# Side-chain replacements in a minibinder against a GNAT family acetyltransferase

The target is an acetyltransferase (GNAT) family protein from Eubacteriales.

Target sequence: MNENEIYYAYEMIYDKAAVSESNIECVGFDKTYIQDYMAIYNEAFYPMRKALDIKPFNWYSEENAVLEKADDTYMLIKDGKLIGAVVCYGNEIDDLFVKASEQGKGYGRELLLWGMNHIREKNGEPITLHVAAWNQGACALYQSIGFIVINKEKIK

Starting minibinder: MELEVVKVILPFPIYKFPAGERIEAVLLTLKEAKEFVKEMREKGFRVYRREAFVERDGKERQATAIIIYDPETGEFELAGVYILDR

This is the structural model for those sequences.
């Protein structure tokens, strides 16, 4: 990837009929974890936001901002701890993140698959997402699952 | 009841709405936004949600922009925005 590519956002689509099963189980948003959710979200996206100079570097400072998405938010909780989350808004995977100390263990893939299957329980329409090209790991994951880029626009 | 129109900036682009450009949108409450989205989906629109900033009374506020896509016309509209810290 050339250095200028990192300043782009991709829109991606998954338009295959079948979605692989996930090996995890998520639960709906549980407000007992709301402070952990804010902290994990901010930590997960801070490197991208800092690198691209997208302020504020910590998006969430108030619980009410989190609650607006609560009905669309699904949590992976293990041993009473929030590991990560996926947000399913209509047919879009809106947010997807894993606690920094739990990254590299495959949870991102399992959360993505869980969210995709959750959307498909409602309808068979294409699944979409958007991602900063800066996040090469996420882009590679999405492509390996079968997402393809359908649009590319500059962030900066 | 009167509609308030505000200036909105998107930090991340979506199709014909580039990042950083000032765009006018109708200011909604969260409740109004949820009702609007439900109505638009029932009419067959696709609805997208994006981070936004609203300029209002000399202040920049974190917000969420509502973008609708009409599959019959192929058109995207930034249909509304709601402020997050209310």
């Amino acid at each position: 990837m050339n250095e200028n590519e990192i300043y782009y956002a991709y829109e991606m689509i998954y338009d295959k009929a079948a979605v692989s099963e996930s090996n995890i189980e998520c639960v709906g948003f549980d407000k007992t974890y709301i402070q952990d959710y804010m902290a994990i979200y901010n930590e997960a996206f801070y490197p991208m936001r800092k690198a691209l100079d997208i302020k504020p570097f910590n998006w969430y400072s108030e619980e009410n901002a989190v609650l607006e998405k609560a009905d669309d938010t699904y949590m992976l909780i293990k041993d009473g701890k929030l590991i990560g989350a996926v947000v399913c808004y209509g047919n879009e995977i809106d947010d997807l993140f894993v606690k920094a100390s739990e990254q590299g263990k495959g949870y991102g893939r399992e959360l993505l698959l869980w969210g995709m299957n959750h959307i498909r329980e409602k309808n068979g329409e294409p699944i979409t997402l958007h991602v900063a090209a800066w996040n090469q790991g996420a882009c590679a994951l999405y492509q390996s699952i079968g997402f393809i880029v359908i649009n590319k626009e500059k962030i900066k | 009841m009167e509609l308030e129109v505000v200036k909105v900036i998107l930090p991340f682009p979506i199709y014909k709405f580039p990042a950083g450009e000032r765009i006018e949108a109708v200011l909604l409450t969260l409740k109004e936004a949820k009702e609007f989205v439900k109505e638009m989906r029932e009419k067959g629109f696709r609805v997208y949600r994006r981070e936004a900033f609203v300029e209002r009374d000399g202040k920049e506020r974190q917000a969420t922009a509502i973008i609708i896509y009409d599959p019959e016309t192929g058109e995207f509209e930034l249909a509304g925005v709601y402020i997050l810290d209310r």

All structures and outcomes described here come from computation, and none reflects a measured affinity.

(1) The first variant makes the replacement R50M in binder strand 3, where the arginine forms salt bridges with the target's E11 and E92 and rests against H130. It is predicted to bind worse than the starting design, which remains the incumbent. Methionine keeps no steady contact, probably because this acidic patch calls for a positive charge.

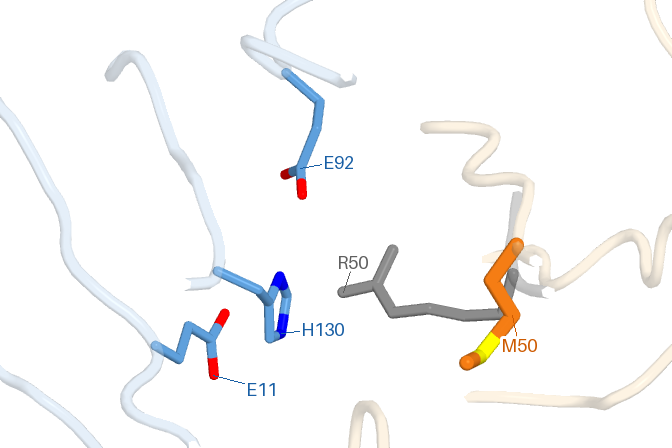
R50M near the target's E11, E92 and H130, with the old side chain gray, the new one orange and target residues blue. Dashes in these pictures mark polar contacts in a single prediction; a bond that most other predictions lack is treated as absent in the text.

(2) F12V and F53Y are made together. The binder's loop residue F12 lies against the target's M48, I54 and I155, and its strand residue F53 against P56 and W59. The calculation strongly disfavors the pair. Valine retains only I155, while tyrosine keeps P56, leaves W59 and hydrogen-bonds to the K55 backbone. Lost hydrophobic contact is a plausible cause, at either site or both.

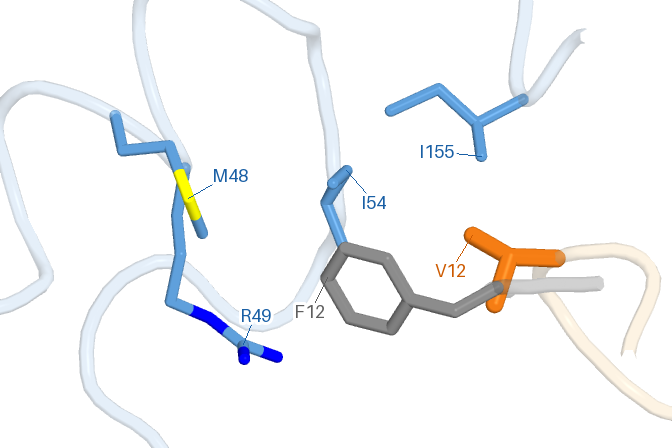
F12V with the target's M48, R49, I54 and I155.

(3) A63V enlarges a residue in binder strand 4 that only grazes the target's W59. The replacement is predicted to be harmful. Valine adds little contact, and the pose shifts, with binder F12 leaving target M48 and binder P13 leaving A9 and E153. The extra bulk may disturb how the binder seats.

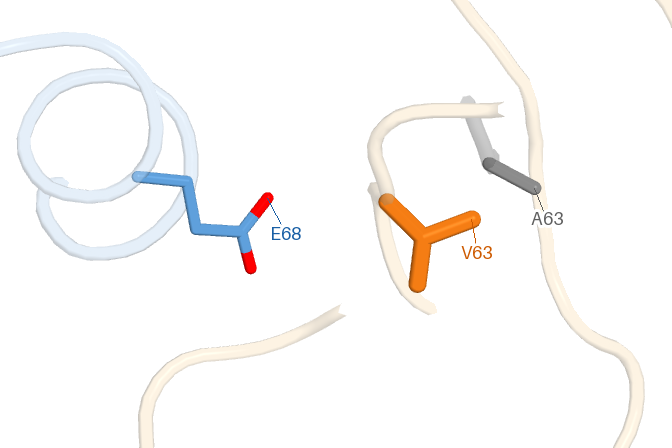
A63V beside the target's E68.

(4) V47F and L84N alter a binder strand residue that brushes target Y89 and a loop residue that sits against W59, A65 and E68. This variant is predicted to bind worse. Phenylalanine gains packing on Y89, but asparagine makes only glancing contacts. Losing the leucine's nonpolar surface may outweigh the gain, though neither replacement is tested alone.

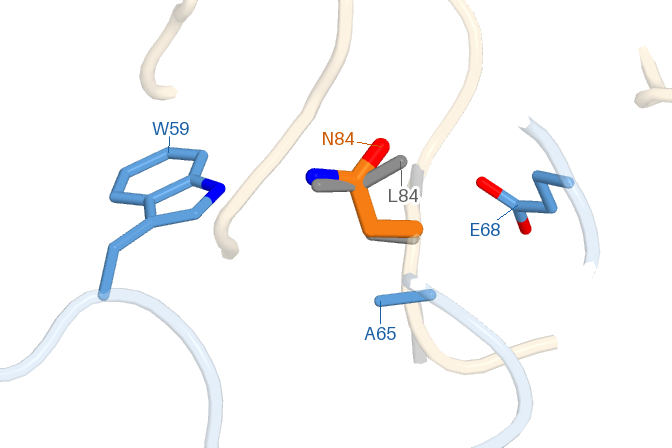
L84N with the target's W59, A65 and E68.

(5) Next come E51Q and T64L, in binder strands 3 and 4. E51 forms a salt bridge with target R49 and leans on W59, while T64 scarcely reaches E68. The calculation favors the pair, and this variant becomes the incumbent. Glutamine hydrogen-bonds to the target's Y41 and R49 and keeps W59, and leucine packs against K69. Binder Y15 also gains hydrogen bonds to E92 and T128. A neutral amide may suit a generally acidic surface, but the credit cannot be divided between the replacements.

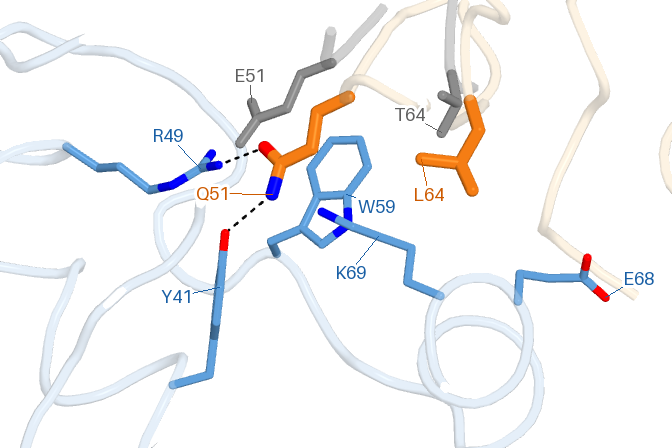
E51Q and T64L with the target's Y41, R49, W59, E68 and K69.

(6) Y82V removes a tyrosine in binder strand 5 that both packs against and hydrogen-bonds to target E68. The change is predicted to be helpful and is carried forward. Valine has no steady target contact, but binder L64 now reaches E68 and binder R49 meets K69. The smaller side chain perhaps lets its neighbors settle against this target helix.

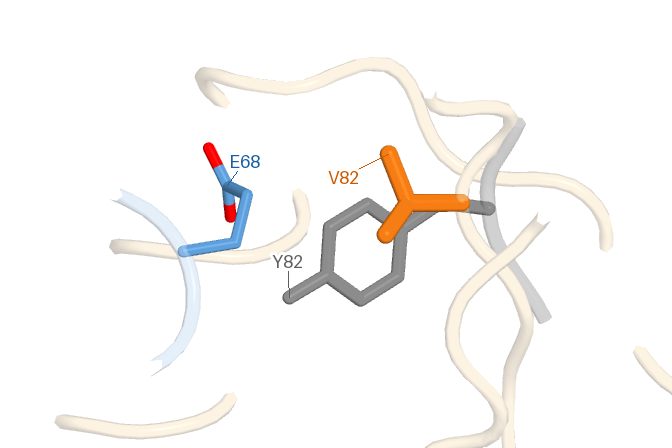
Y82V near the target's E68.

(7) A52I places a branched side chain in binder strand 3, where alanine is only marginally in contact with target W59. Predicted binding is far worse than the incumbent's. Isoleucine is just as marginal, so its own contacts do not explain the result. Binder F12 and P13 lose contacts as they do with A63V, suggesting an indirect effect on the fit.

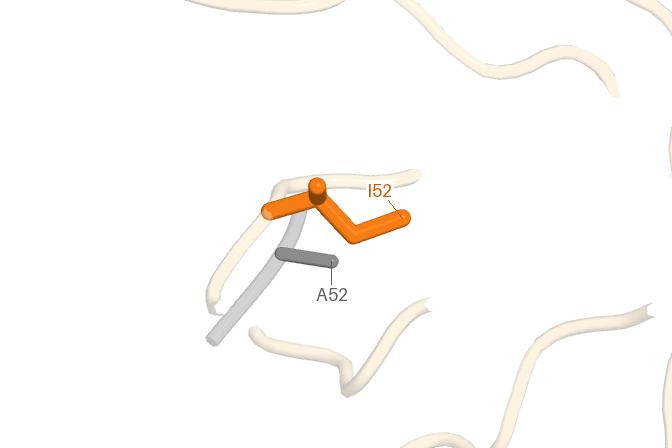
A52I, with no target residue close enough to be drawn.

(8) In Q62E, the residue replaced is a glutamine in binder strand 4 that lies against the target's P56 and W59 and hydrogen-bonds to the W59 backbone. The variant is strongly disfavored by the calculation. Glutamate trades those contacts for a hydrogen bond to S61. It cannot donate to a backbone carbonyl as an amide can, and the target's nearby E62 may also repel it.

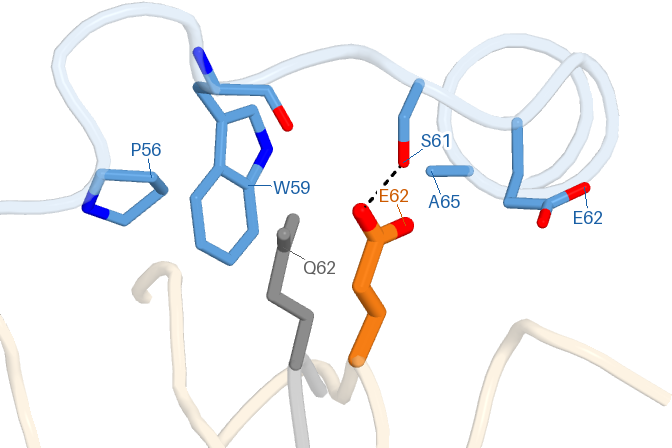
Q62E with the target's P56, W59, S61, E62 and A65.

(9) F12D is combined with Y48N. Binder F12 covers the target's M48, I54 and I155, while binder Y48, in strand 3, rests on Y89 and E92 and hydrogen-bonds to N91. The pair is predicted to be very harmful. No reliable pose emerges, so new contacts cannot be assigned. Exchanging both aromatic rings for small polar groups probably removes too much packing.

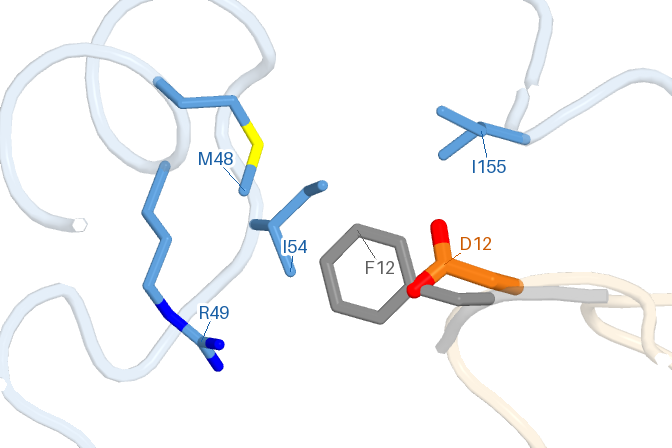
F12D, with the variant laid onto the earlier design's pose, beside the target's M48, R49, I54 and I155.

(10) P11L replaces a binder loop proline that skims the target's I54 and I155. Predicted binding is about the same, and the incumbent stays. Leucine reaches W59, but binder F12 loses I155 and binder I14 loses H130, so gains and losses may cancel.

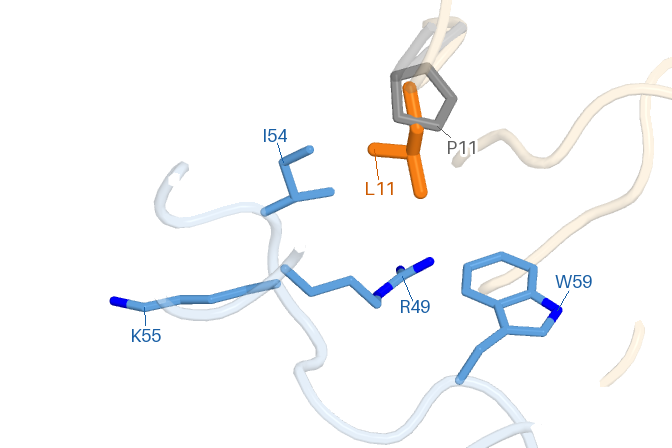
P11L with the target's R49, I54, K55 and W59.

(11) P13T alters the same binder loop, at a proline nestled against the target's A9, E153 and I155. This variant is predicted to bind much worse. Threonine keeps only I155, adding a backbone-to-backbone hydrogen bond to it, while binder F12 loses M48 and I14 loses H130. Proline's rigid ring probably holds the loop in a shape that serves its neighbors.

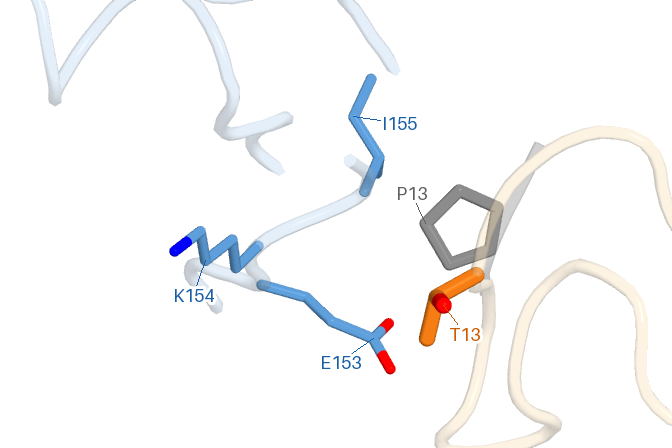
P13T, with the old binder laid onto the new pose, beside the target's E153, K154 and I155.

(12) Y48K and Q51V both fall in binder strand 3. Y48 contacts the target's Y89, N91 and E92, and Q51 hydrogen-bonds to the target's Y41 and R49 while touching W59. The calculation weighs heavily against the combination and finds no dependable pose. Lysine lacks the ring and valine the amide, and either loss could be responsible.

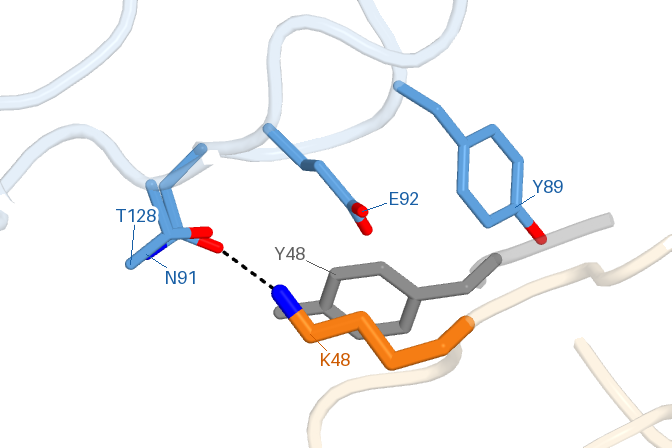
Y48K with the target's Y89, N91, E92 and T128.

(13) R46W replaces an arginine in binder strand 3 that touches target N91 and forms a salt bridge with E125. The variant is predicted to bind better and becomes the incumbent. Tryptophan spreads over G90, N91, N123 and E125, and binder R50 gains a salt bridge with D94. Packing on these target loops appears to be worth more than a probably exposed ion pair.

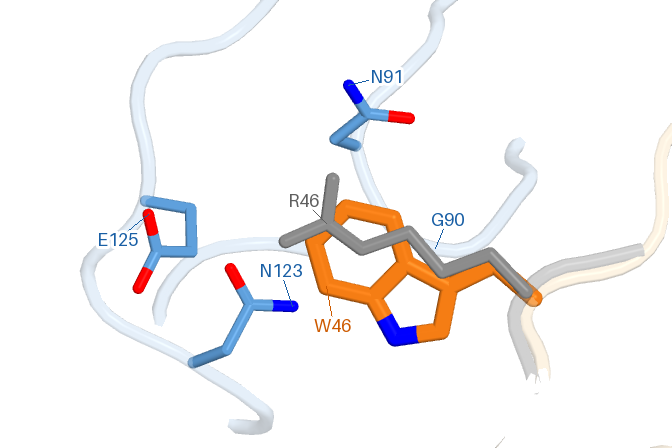
R46W with the target's G90, N91, N123 and E125.

(14) W46M then exchanges that binder tryptophan, with its contacts to the target's G90, N91, N123 and E125, for a flexible chain. The replacement is predicted to be harmless but brings no clear gain, so tryptophan stays. Methionine keeps all but N123, suggesting that a large nonpolar side chain suffices without being aromatic.

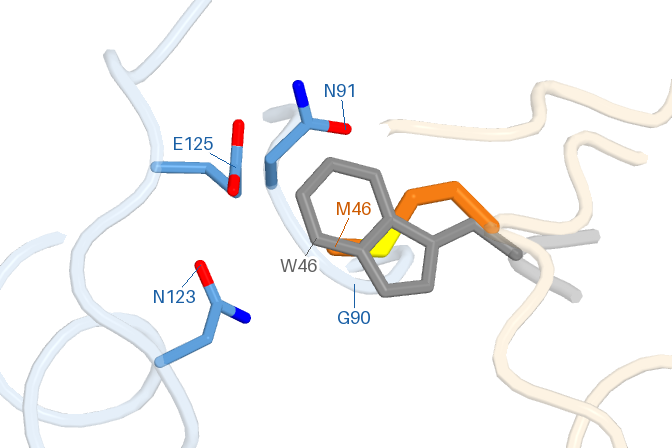
W46M with the target's G90, N91, N123 and E125.

(15) A19F and L84W enlarge binder loop residues that touch, respectively, target I155 and target A65 and E68. The pair is disfavored by the calculation. Phenylalanine finds no steady contact, and tryptophan moves off E68 to lie on E62, N64 and A65. Binder F12 also loses M48, so one or both rings may be too large for the existing fit.

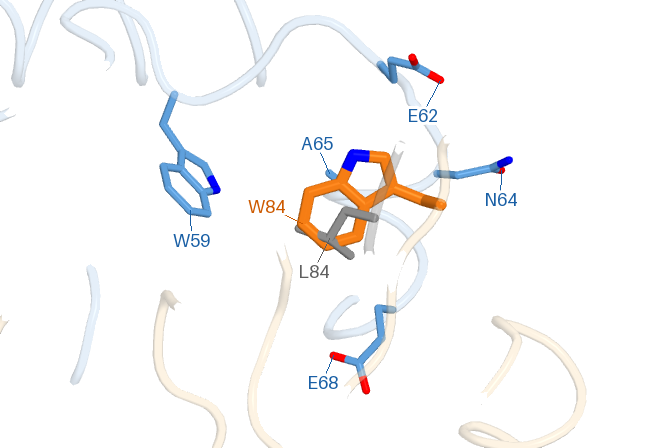
L84W with the target's W59, E62, N64, A65 and E68.

(16) R86Q neutralizes the binder's last residue, which lightly brushes the target's E62 and N64. Predicted binding is essentially unchanged, and the incumbent is retained. Glutamine only grazes N64, consistent with a peripheral position that contributes little.

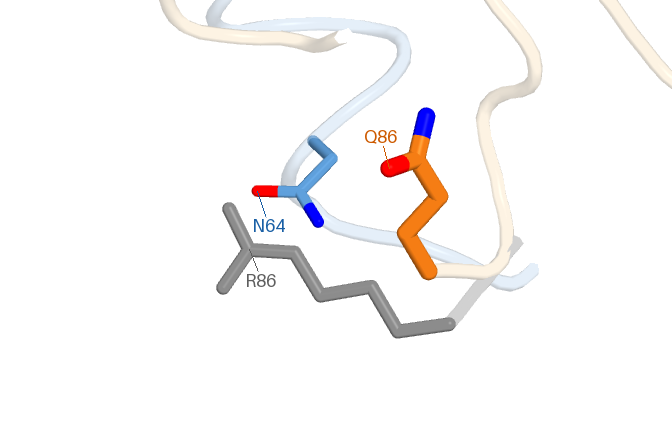
R86Q near the target's N64.

(17) Q62Y returns to the binder glutamine that packs against the target's P56 and W59 and bonds to the W59 backbone. The replacement is predicted to be harmful. Tyrosine preserves the packing but not the hydrogen bond, and binder F12 moves away from M48 and I54. Since glutamate loses the same bond, the amide is probably what suits this site.

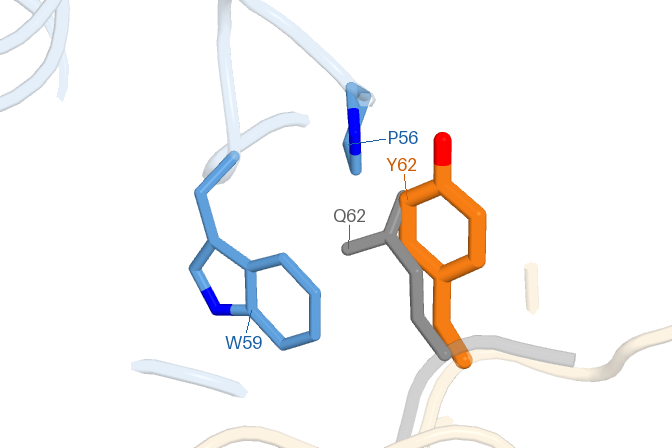
Q62Y with the target's P56 and W59.

(18) Y48R is paired with A63V. Binder Y48 engages the target's Y89, N91 and E92, whereas binder A63 hardly reaches W59. The variant is predicted to bind far worse. Arginine keeps the tyrosine's partners and adds a salt bridge to E92, and valine remains marginal, yet binder R49 loses its backbone hydrogen bonds to K69 and Y89. A63V is disfavored alone in an earlier background, so the arginine cannot be assigned the blame.

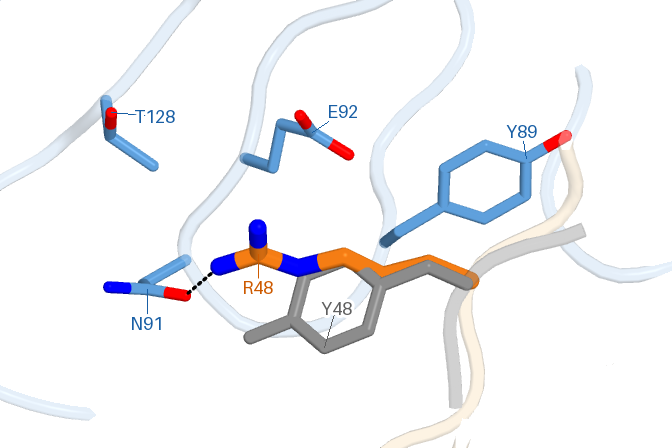
Y48R with the target's Y89, N91, E92 and T128.

The best design overall is variant 13, which carries R46W, E51Q, T64L and Y82V. It has a confidently modelled interface and is predicted to bind far better than the starting design.

Final minibinder: MELEVVKVILPFPIYKFPAGERIEAVLLTLKEAKEFVKEMREKGFWVYRRQAFVERDGKERQALAIIIYDPETGEFELAGVVILDR

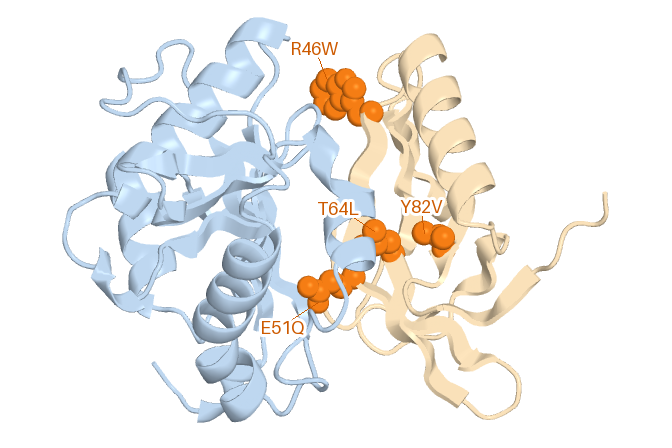
The whole final complex, with the target pale blue, the binder pale orange and side chains that differ from the start as orange spheres.

For this target, the predictions favor a large nonpolar side chain at binder position 46, over target G90, N91 and E125, and arginine at 50, facing the acidic E11, E92 and D94. They favor glutamine at binder 62 for the target's W59 backbone and proline at 13 against A9, E153 and I155. Glutamine at binder 51 and leucine at 64 are favored as a pair, and valine is preferred to tyrosine at 82. Binder F12, Y48, F53 and L84 supply packing that appears worth keeping, although each is changed only alongside another residue. In the final model, binder Y15 and R49 add hydrogen bonds, and binder R41 and R49 pair with the target's D71 and D72, but these positions are untested.

The predictions argue against added bulk at binder 52 and 63, an acid or a large ring at 62, and removal of the charge at 50, while tolerating the replacements tried at 11 and 86. A new hydrogen bond or salt bridge is not enough by itself, since several disfavored variants gain one while losing established contacts.